The target was a translational machinery protein from Bradyrhizobium.

Target sequence: MSSTATPKTTTTHAHAIVWIDHLTAKIFGMGLTDVDTIVVPAHLASSHLHHKANSVGAGKVESDPNFLVTIGQALQNCTNVLIMGPGNEKTELLHHLQDTHPNIILRVEASDHPTDKEIIARGKEFFGFA

Starting nanobody, numbered sequentially along the chain: QVQLVESGGGSVQPGGSLRLSCVVSGYTISSFTIGWFRQVPGKGLEWVSGIYPSRSTTYYADSVKGRFTISQDNAKNTVYLQMNSLKPEDTAMYYCAARDVKDLSENPKRYWGKGTQVTVSS

In silico complex, binder last:
């Protein structure tokens, strides 16, 4: 068994919904008939291998920049993106995309940890595909 | 009160190099993310490169990756863009812009320079 294919890192759809929290981002690119999925983990992408040495845990106010950069690359073909999440990461991603992809129409919604099916259904409803 | 001043633009032949500087005054840049943007007359603004200073993460538009390098000198409140292997399509007015990464308001304040011209032509 050999895996010669690389995972998708970029959606080809113009519309995407993104769920983001401190652990992962789930990117669902969608059209009328299909949905593709990209998952970007945040963990272990932190800035330092042994950064916990003096951790008071005073709040991880900002996401790892490589996390935001990877998500932005995944969305580079998009024209419309809805960002969802329970915490500050949705706002950090919004600001990152406003900088790097100013032509994307961006919307943000707060959300309490929906299922993948609920996220996809919200995206289809929001973009008028359902 | 926060001001950004770009410098280092000019005219070069294709294949040449230039180094742009963006000096930030009025605030320290230790919490700011700073990006370079460019604009060709009659076209929209294009993001070129950015740096997240708290982690020294740099990132680039595909069109410049491998040719441009962004860096930061916190002691001088200055961000640089080293531009190598310049092409005619790199001709544009280059702007730096900054925002405070700690500002999580819906519309954070963004500070812009007035730009510096880069022209790449034979």
């Amino acid at each position: 068994m050999s895996s010669t294919a690389t995972p998708k890192t970029t959606t080809t759809h113009a519309h995407a919904i993104v769920w983001i929290d401190h652990l992962t981002a789930k990117i669902f690119g969608m059209g009328l008939t299909d949905v593709d999925t990209i998952v970007v983990p945040a963990h272990l992408a932190s800035s330092h291998l042994h950064h916990k040495a003096n951790s008071v845990g005073a709040g991880k106010v900002e996401s790892d920049p490589n996390f935001l950069v990877t998500i932005g690359q995944a969305l580079q073909n998009c024209t419309n993106v809805l960002i969802m999440g329970p915490g500050n990461e949705k706002t950090e991603l919004l600001h990152h995309l406003q900088d790097t992809h100013p032509n994307i129409i961006l919307r943000v919604e707060a959300s309490d940890h929906p299922t993948d099916k609920e996220i996809i259904a919200r995206g289809k409803e929001f973009f008028g595909f359902a | 009160q926060v001001q950004l001043v770009e410098s280092g633009g000019g005219s070069v032949q294709p294949g040449g190099s230039l180094r742009l500087s963006c000096v930030v005054s009025g605030y320290t840049i230790s919490s700011f993310t700073i990006g370079w943007f460019r604009q060709v007359p009659g076209k929209g603004l294009e993001w070129v490169s950015g740096i997240y200073p708290s982690r020294s993460t740099t990132y680039y538009a595909d069109s410049v990756k491998g040719r441009f390098t962004i860096s930061q000198d916190n002691a001088k409140n200055t961000v640089y863009l080293q531009m190598n292997s310049l092409k005619p399509e790199d001709t544009a007015m280059y702007y730096c812009a900054a925002r405070d990464v700690k500002d999580l308001s819906e519309n954070p304040k963004r500070y812009w320079g007035k730009g510096t011209q880069v022209t790449v032509s034979s």

All structures and binding effects here were model predictions, and experiments might show something different.

The R55→Y mutant looked like an improvement in predicted binding. In the binder's CDR2, R55 had formed a salt bridge with target D64 and rested against target P65. Tyrosine gave up the salt bridge but kept P65, lay against target V61 and hydrogen bonded to its backbone. Binder V101 also reached V61. A ring with a polar tip apparently suited this loop better than a charge, and the mutant became the incumbent.

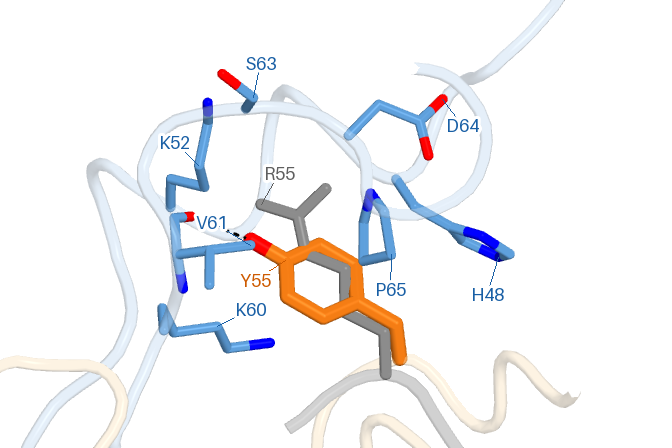
R55→Y, with the old side chain in gray, the new one in orange and target residues including V61, D64 and P65 in blue. Only one of the repeated predictions is pictured each time, with dashes for its possible hydrogen bonds; the text goes by what most predictions agree on, which may be fewer bonds.

The predicted consequence of R99→T + P108→L + R110→Y was greatly weakened binding. In the incumbent's CDR3, both arginines had salt bridged to target D99, while R99 and P108 lay against target H95. The mutant could not be placed reliably on the target. Losing both positive charges beside D99 was a plausible cause, though no change was isolated.

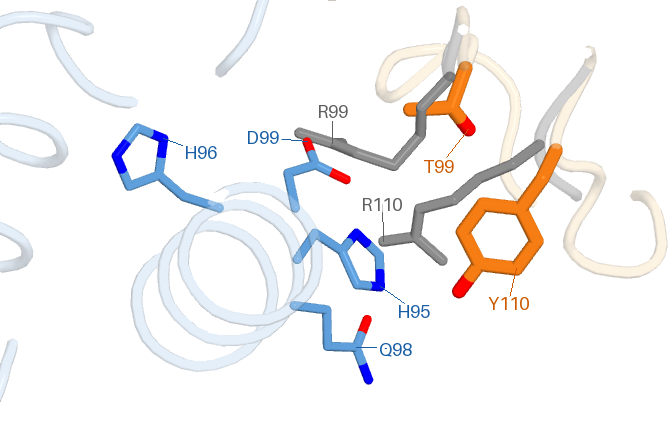
R99→T and R110→Y laid onto the incumbent's pose, near target H95, Q98 and D99.

The S54→N + S105→F + E106→G mutant's predicted affinity sank far below the incumbent's. Binder S54 in CDR2 had hydrogen bonded to the backbone of target G59, and S105 and E106 in CDR3 had made backbone hydrogen bonds to target H95 and Q98. No dependable complex emerged. A bulky ring next to a flexible glycine may have disturbed the loop shape those bonds needed.

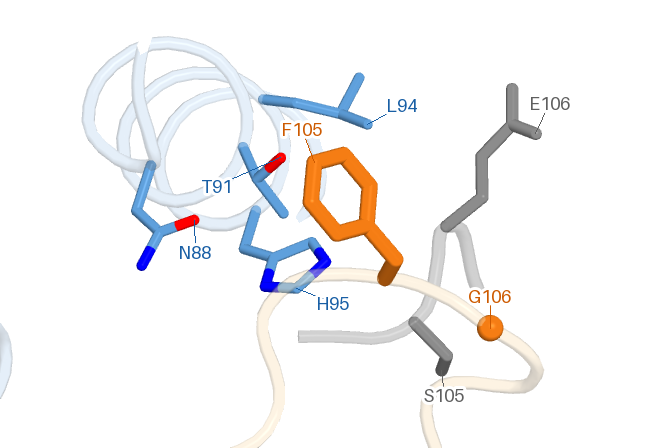
S105→F and E106→G superimposed on the incumbent's pose, beside target T91, L94 and H95.

For S31→V + R99→F + R110→K, the computed call was much weaker binding than the incumbent's. Binder S31 in CDR1 had no consistent contact to lose, whereas both arginines had paired with target D99. The mutant's binding mode was uncertain, suggesting that one lysine could not stand in for the pair in this combination.

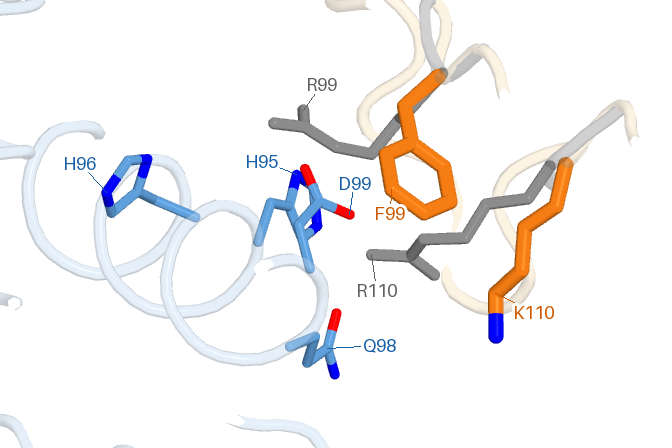
R99→F and R110→K overlaid on the incumbent's pose, with target H95, Q98 and D99.

The R110→H mutant's modelled affinity for the target decreased sharply. Binder R110 had supplied a hydrogen bond to target Q98 and a salt bridge to target D99, but the shorter, mostly neutral histidine only hydrogen bonded to D99. Binder T33 gained a bond to D99, while binder V101 and L104 left target V61 and N88, respectively. This single change suggested that arginine's reach and charge mattered here.

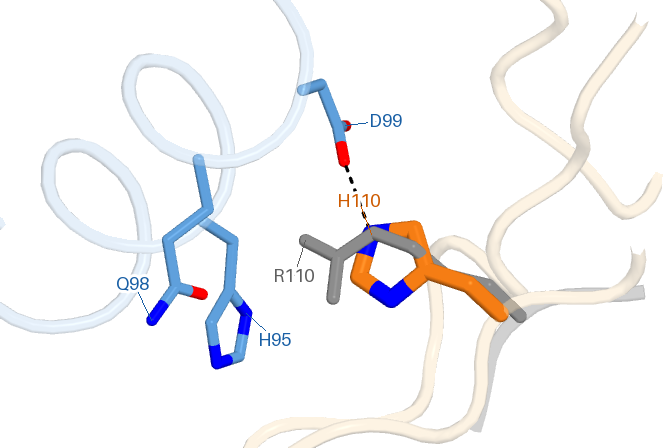
R110→H beside target H95, Q98 and D99.

The Y55→F + V101→P + L104→I mutant was predicted to be a far weaker binder than the incumbent. The nanobody shifted, and its F55, lacking the hydroxyl, left target V61 and P65 for F67, L68, E89 and E92. In CDR3, P101 only grazed target E92, and I104 held target T91 but not N88. Binder Y52 also moved from target P65 to L68. The new contacts apparently did not make up for the old ones.

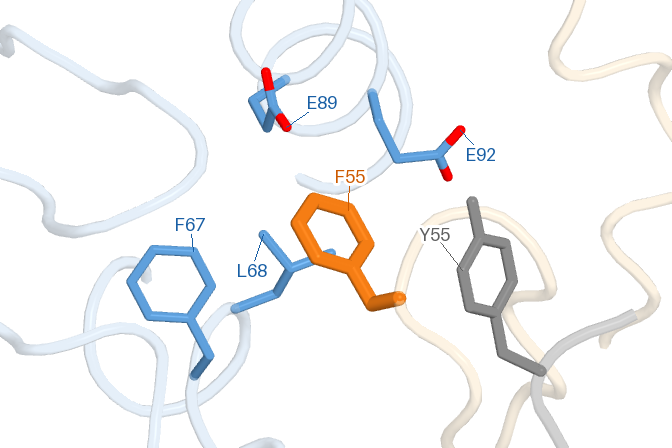
Y55→F among target F67, L68, E89 and E92, with the old binder laid onto the new pose.

T33→F + Y55→E + T57→V looked like a big step backward in predicted binding. In an altered pose, binder E55 found no lasting partner, perhaps because a carboxylate sat poorly near target E62 and D64. Like the threonines they replaced, F33 in CDR1 brushed target D99 and V57 in CDR2 lay on target P65. Binder Y52 lost its packing against target P65 and H96.

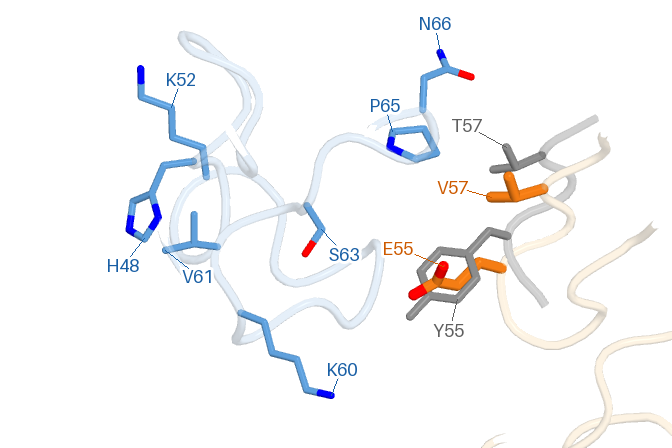
Y55→E and T57→V with target V61, S63, P65 and N66.

The expected consequence of E106→H was much weaker binding. The CDR3 histidine kept the backbone bond to target Q98 and added contact with target L94 and V108. However, the binder repositioned, and its Y55 and V101 both came away from target V61. The local gain may have come at the expense of the overall fit.

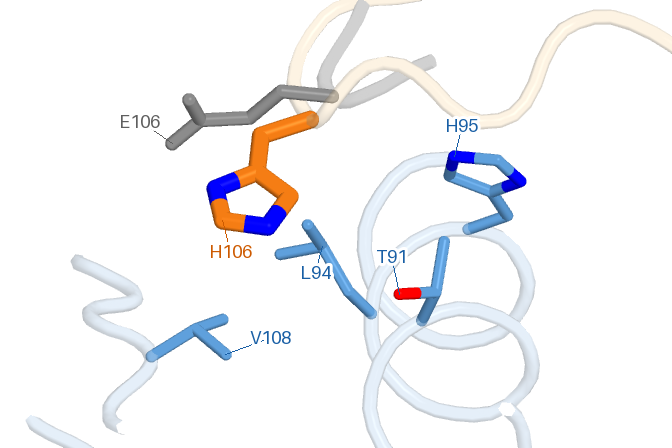
E106→H near target L94, H95 and V108.

With S30→Y + S31→T + R99→F, computed affinity fell far below the incumbent's. Neither CDR1 serine had touched the target consistently, while binder R99 had lain against target H95 and paired with target D99. The mutant had no trustworthy placement even though it kept R110. Losing R99 was the likeliest explanation, although the CDR1 changes could have contributed.

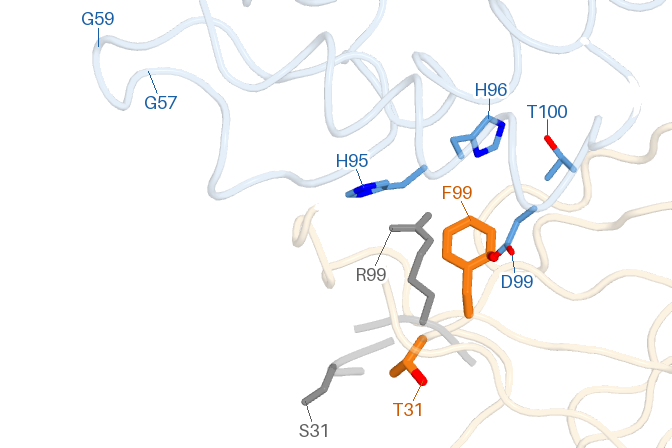
R99→F and S31→T with target G57, G59, H95 and D99.

For Y55→R + L104→D + R110→V, the prediction was binding greatly weakened relative to the incumbent. The changes removed the binder's ring on target V61, put a charge where leucine had met target N88 and T91, and deleted a salt bridge to target D99. No convincing pose remained, and any of the three could have been responsible.

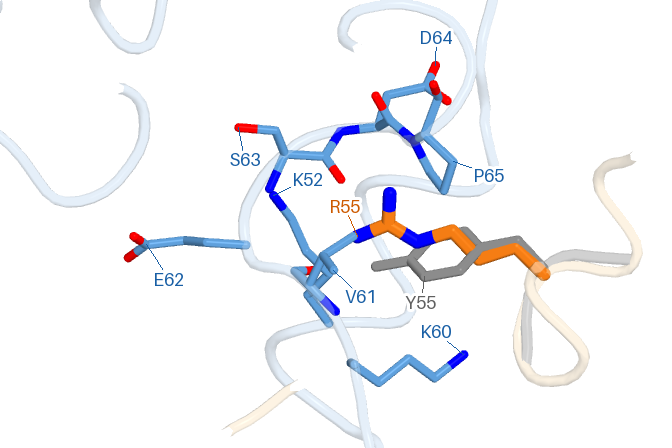
Y55→R placed on the incumbent's pose, near target V61, D64 and P65.

The Y52→D + T57→S + L104→M mutant's predicted affinity decreased. In CDR2, Y52 had covered target P65 and H96 and hydrogen bonded to H96, whereas the small aspartate merely skimmed target L68. Binder S57 and M104 kept their predecessors' partners, but the pose moved and binder Y55 lost target V61 and P65. The contacts pointed to the missing ring without isolating it.

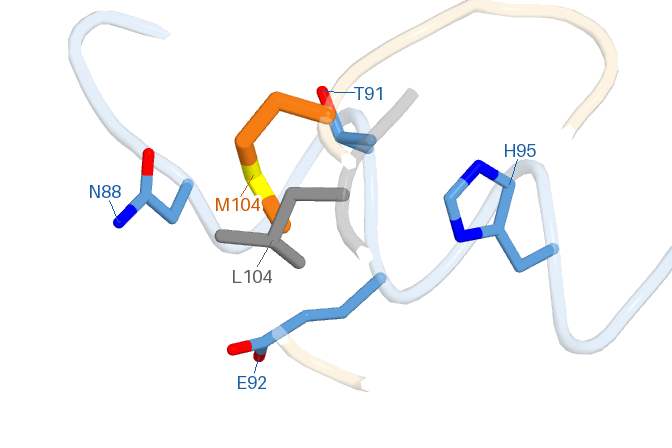
L104→M beside target N88, T91, E92 and H95.

The T33→Y + Y59→F + L104→Y mutant was modelled as a stronger binder than the incumbent. Binder Y33 packed against target D99, which threonine had scarcely reached, and framework W47 joined it. F59 in CDR2 kept target V69, H96 and T100 without a hydroxyl. Binder Y104 retained target N88 and T91, added E62 and E92, and hydrogen bonded to E92. The larger side chains may have outweighed the losses, which included binder Y55's bond to target V61. All three changes were carried forward.

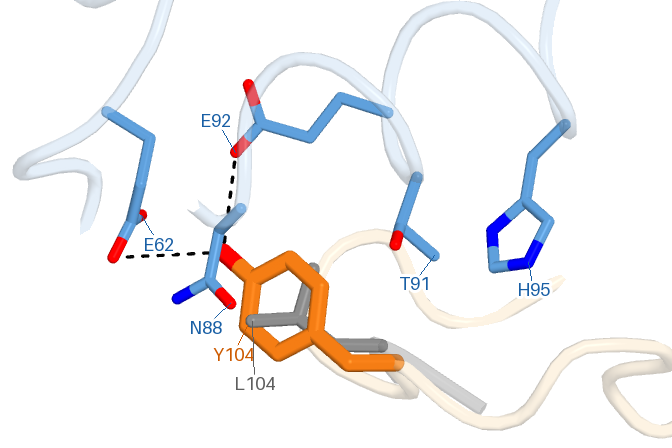
L104→Y with target E62, N88, T91 and E92.

P53→V + T57→Y + P108→I looked like a step forward in computed binding. Binder T57 had touched only target P65, but tyrosine extended over target N66 and V69 as well and hydrogen bonded to N66. Binder V53 made no regular contact, and I108 stayed on target H95. Elsewhere, binder Y55 engaged target E62, binder E106 traded its bond to target Q98 for contact with L94, and binder Y104 lost target T91 and its bond to E92. Y57 seemed the likeliest contributor, and the whole mutant became the incumbent.

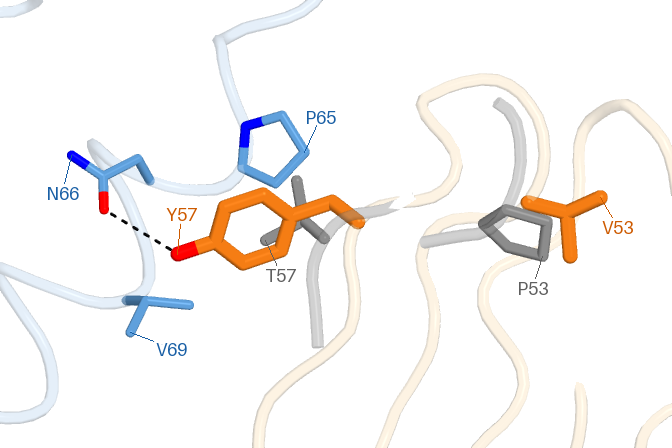
T57→Y and P53→V with target P65, N66 and V69.

The modelled consequence of Y52→L was severely weakened binding. Leucine held no stable contact where binder Y52 had spanned target P65 and H96 and hydrogen bonded to the histidine. Binder Y33 also lost target D99, and binder Y55 lost target P65 and its bond to the E62 backbone. Hydrophobicity alone seemed insufficient here, and the tyrosine may also have supported its neighbours.

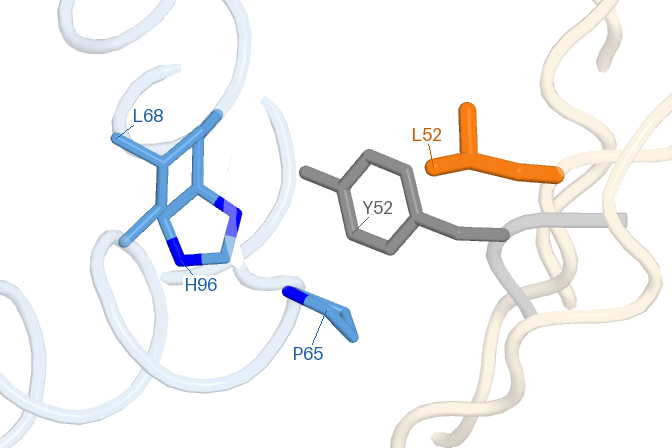
Y52→L near target P65, L68 and H96.

The I108→P mutant's expected affinity stayed about level with the incumbent's. Either binder residue lay against target H95. With proline restored, binder Y104 recovered target T91 and its bond to E92, while binder W47, Y55 and E106 each lost an interaction. Isoleucine had therefore probably added little to the earlier gain, but the incumbent kept it.

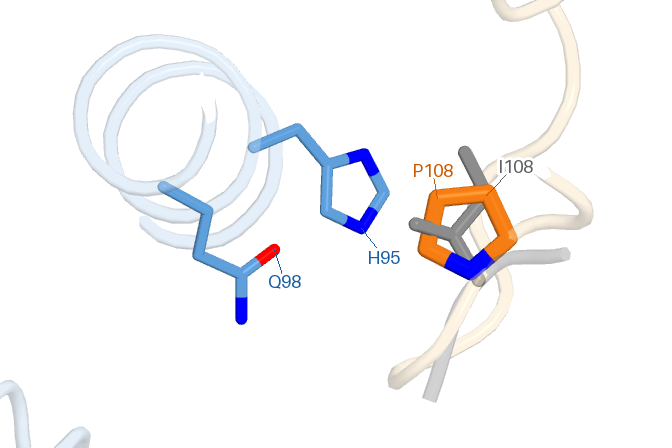
I108→P beside target H95 and Q98.

For F59→P + Y104→A + S105→T, the computed call was far weaker binding than the incumbent's. Binder P59 kept target V69 but lost H96 and T100, and binder A104 kept target N88 but lost E92. Binder T105 preserved the backbone bond to target H95. The pose shifted, plausibly because removing two rings left too little surface against the target's helices.

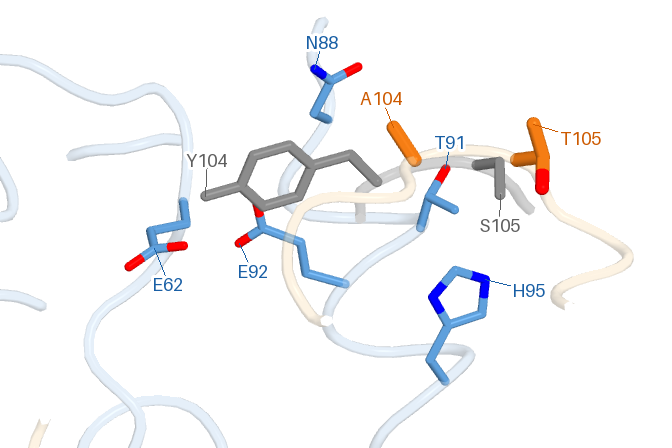
Y104→A and S105→T with target N88, E92 and H95.

The best design carried R55→Y + T33→Y + Y59→F + L104→Y + P53→V + T57→Y + P108→I. It was predicted to bind far better than the starting nanobody, with a confidently modelled interface.

Final sequence: QVQLVESGGGSVQPGGSLRLSCVVSGYTISSFYIGWFRQVPGKGLEWVSGIYVSYSYTFYADSVKGRFTISQDNAKNTVYLQMNSLKPEDTAMYYCAARDVKDYSENIKRYWGKGTQVTVSS

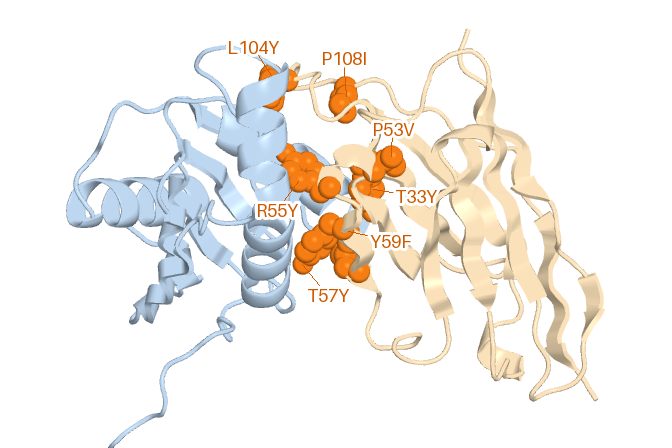
The final complex, with the target in pale blue, the binder in pale orange and side chains that differ from the start as orange spheres.

The predictions favored a binder that met target D99 with long, positive side chains, the arginines at 99 and 110, and covered the nearby helices and loop with aromatic rings. In CDR2, that meant Y52 on target P65 and H96, Y55 on the loop around target E62, Y57 on target N66 and V69, and a ring at 59 over target V69, H96 and T100. Binder Y33 on target D99 and Y104 on target N88 and E92 extended the surface, alongside framework F37 and W47 at D99 and the backbone bond from binder 105 to target H95. Single changes supported Y52, Y55 and R110, while the other preferences rested on combined changes. Binder position 108 accepted either proline or isoleucine.

The predictions disfavored replacing either arginine, exchanging the interface rings for small, aliphatic or acidic residues, and changing binder E106, even when that added local contact.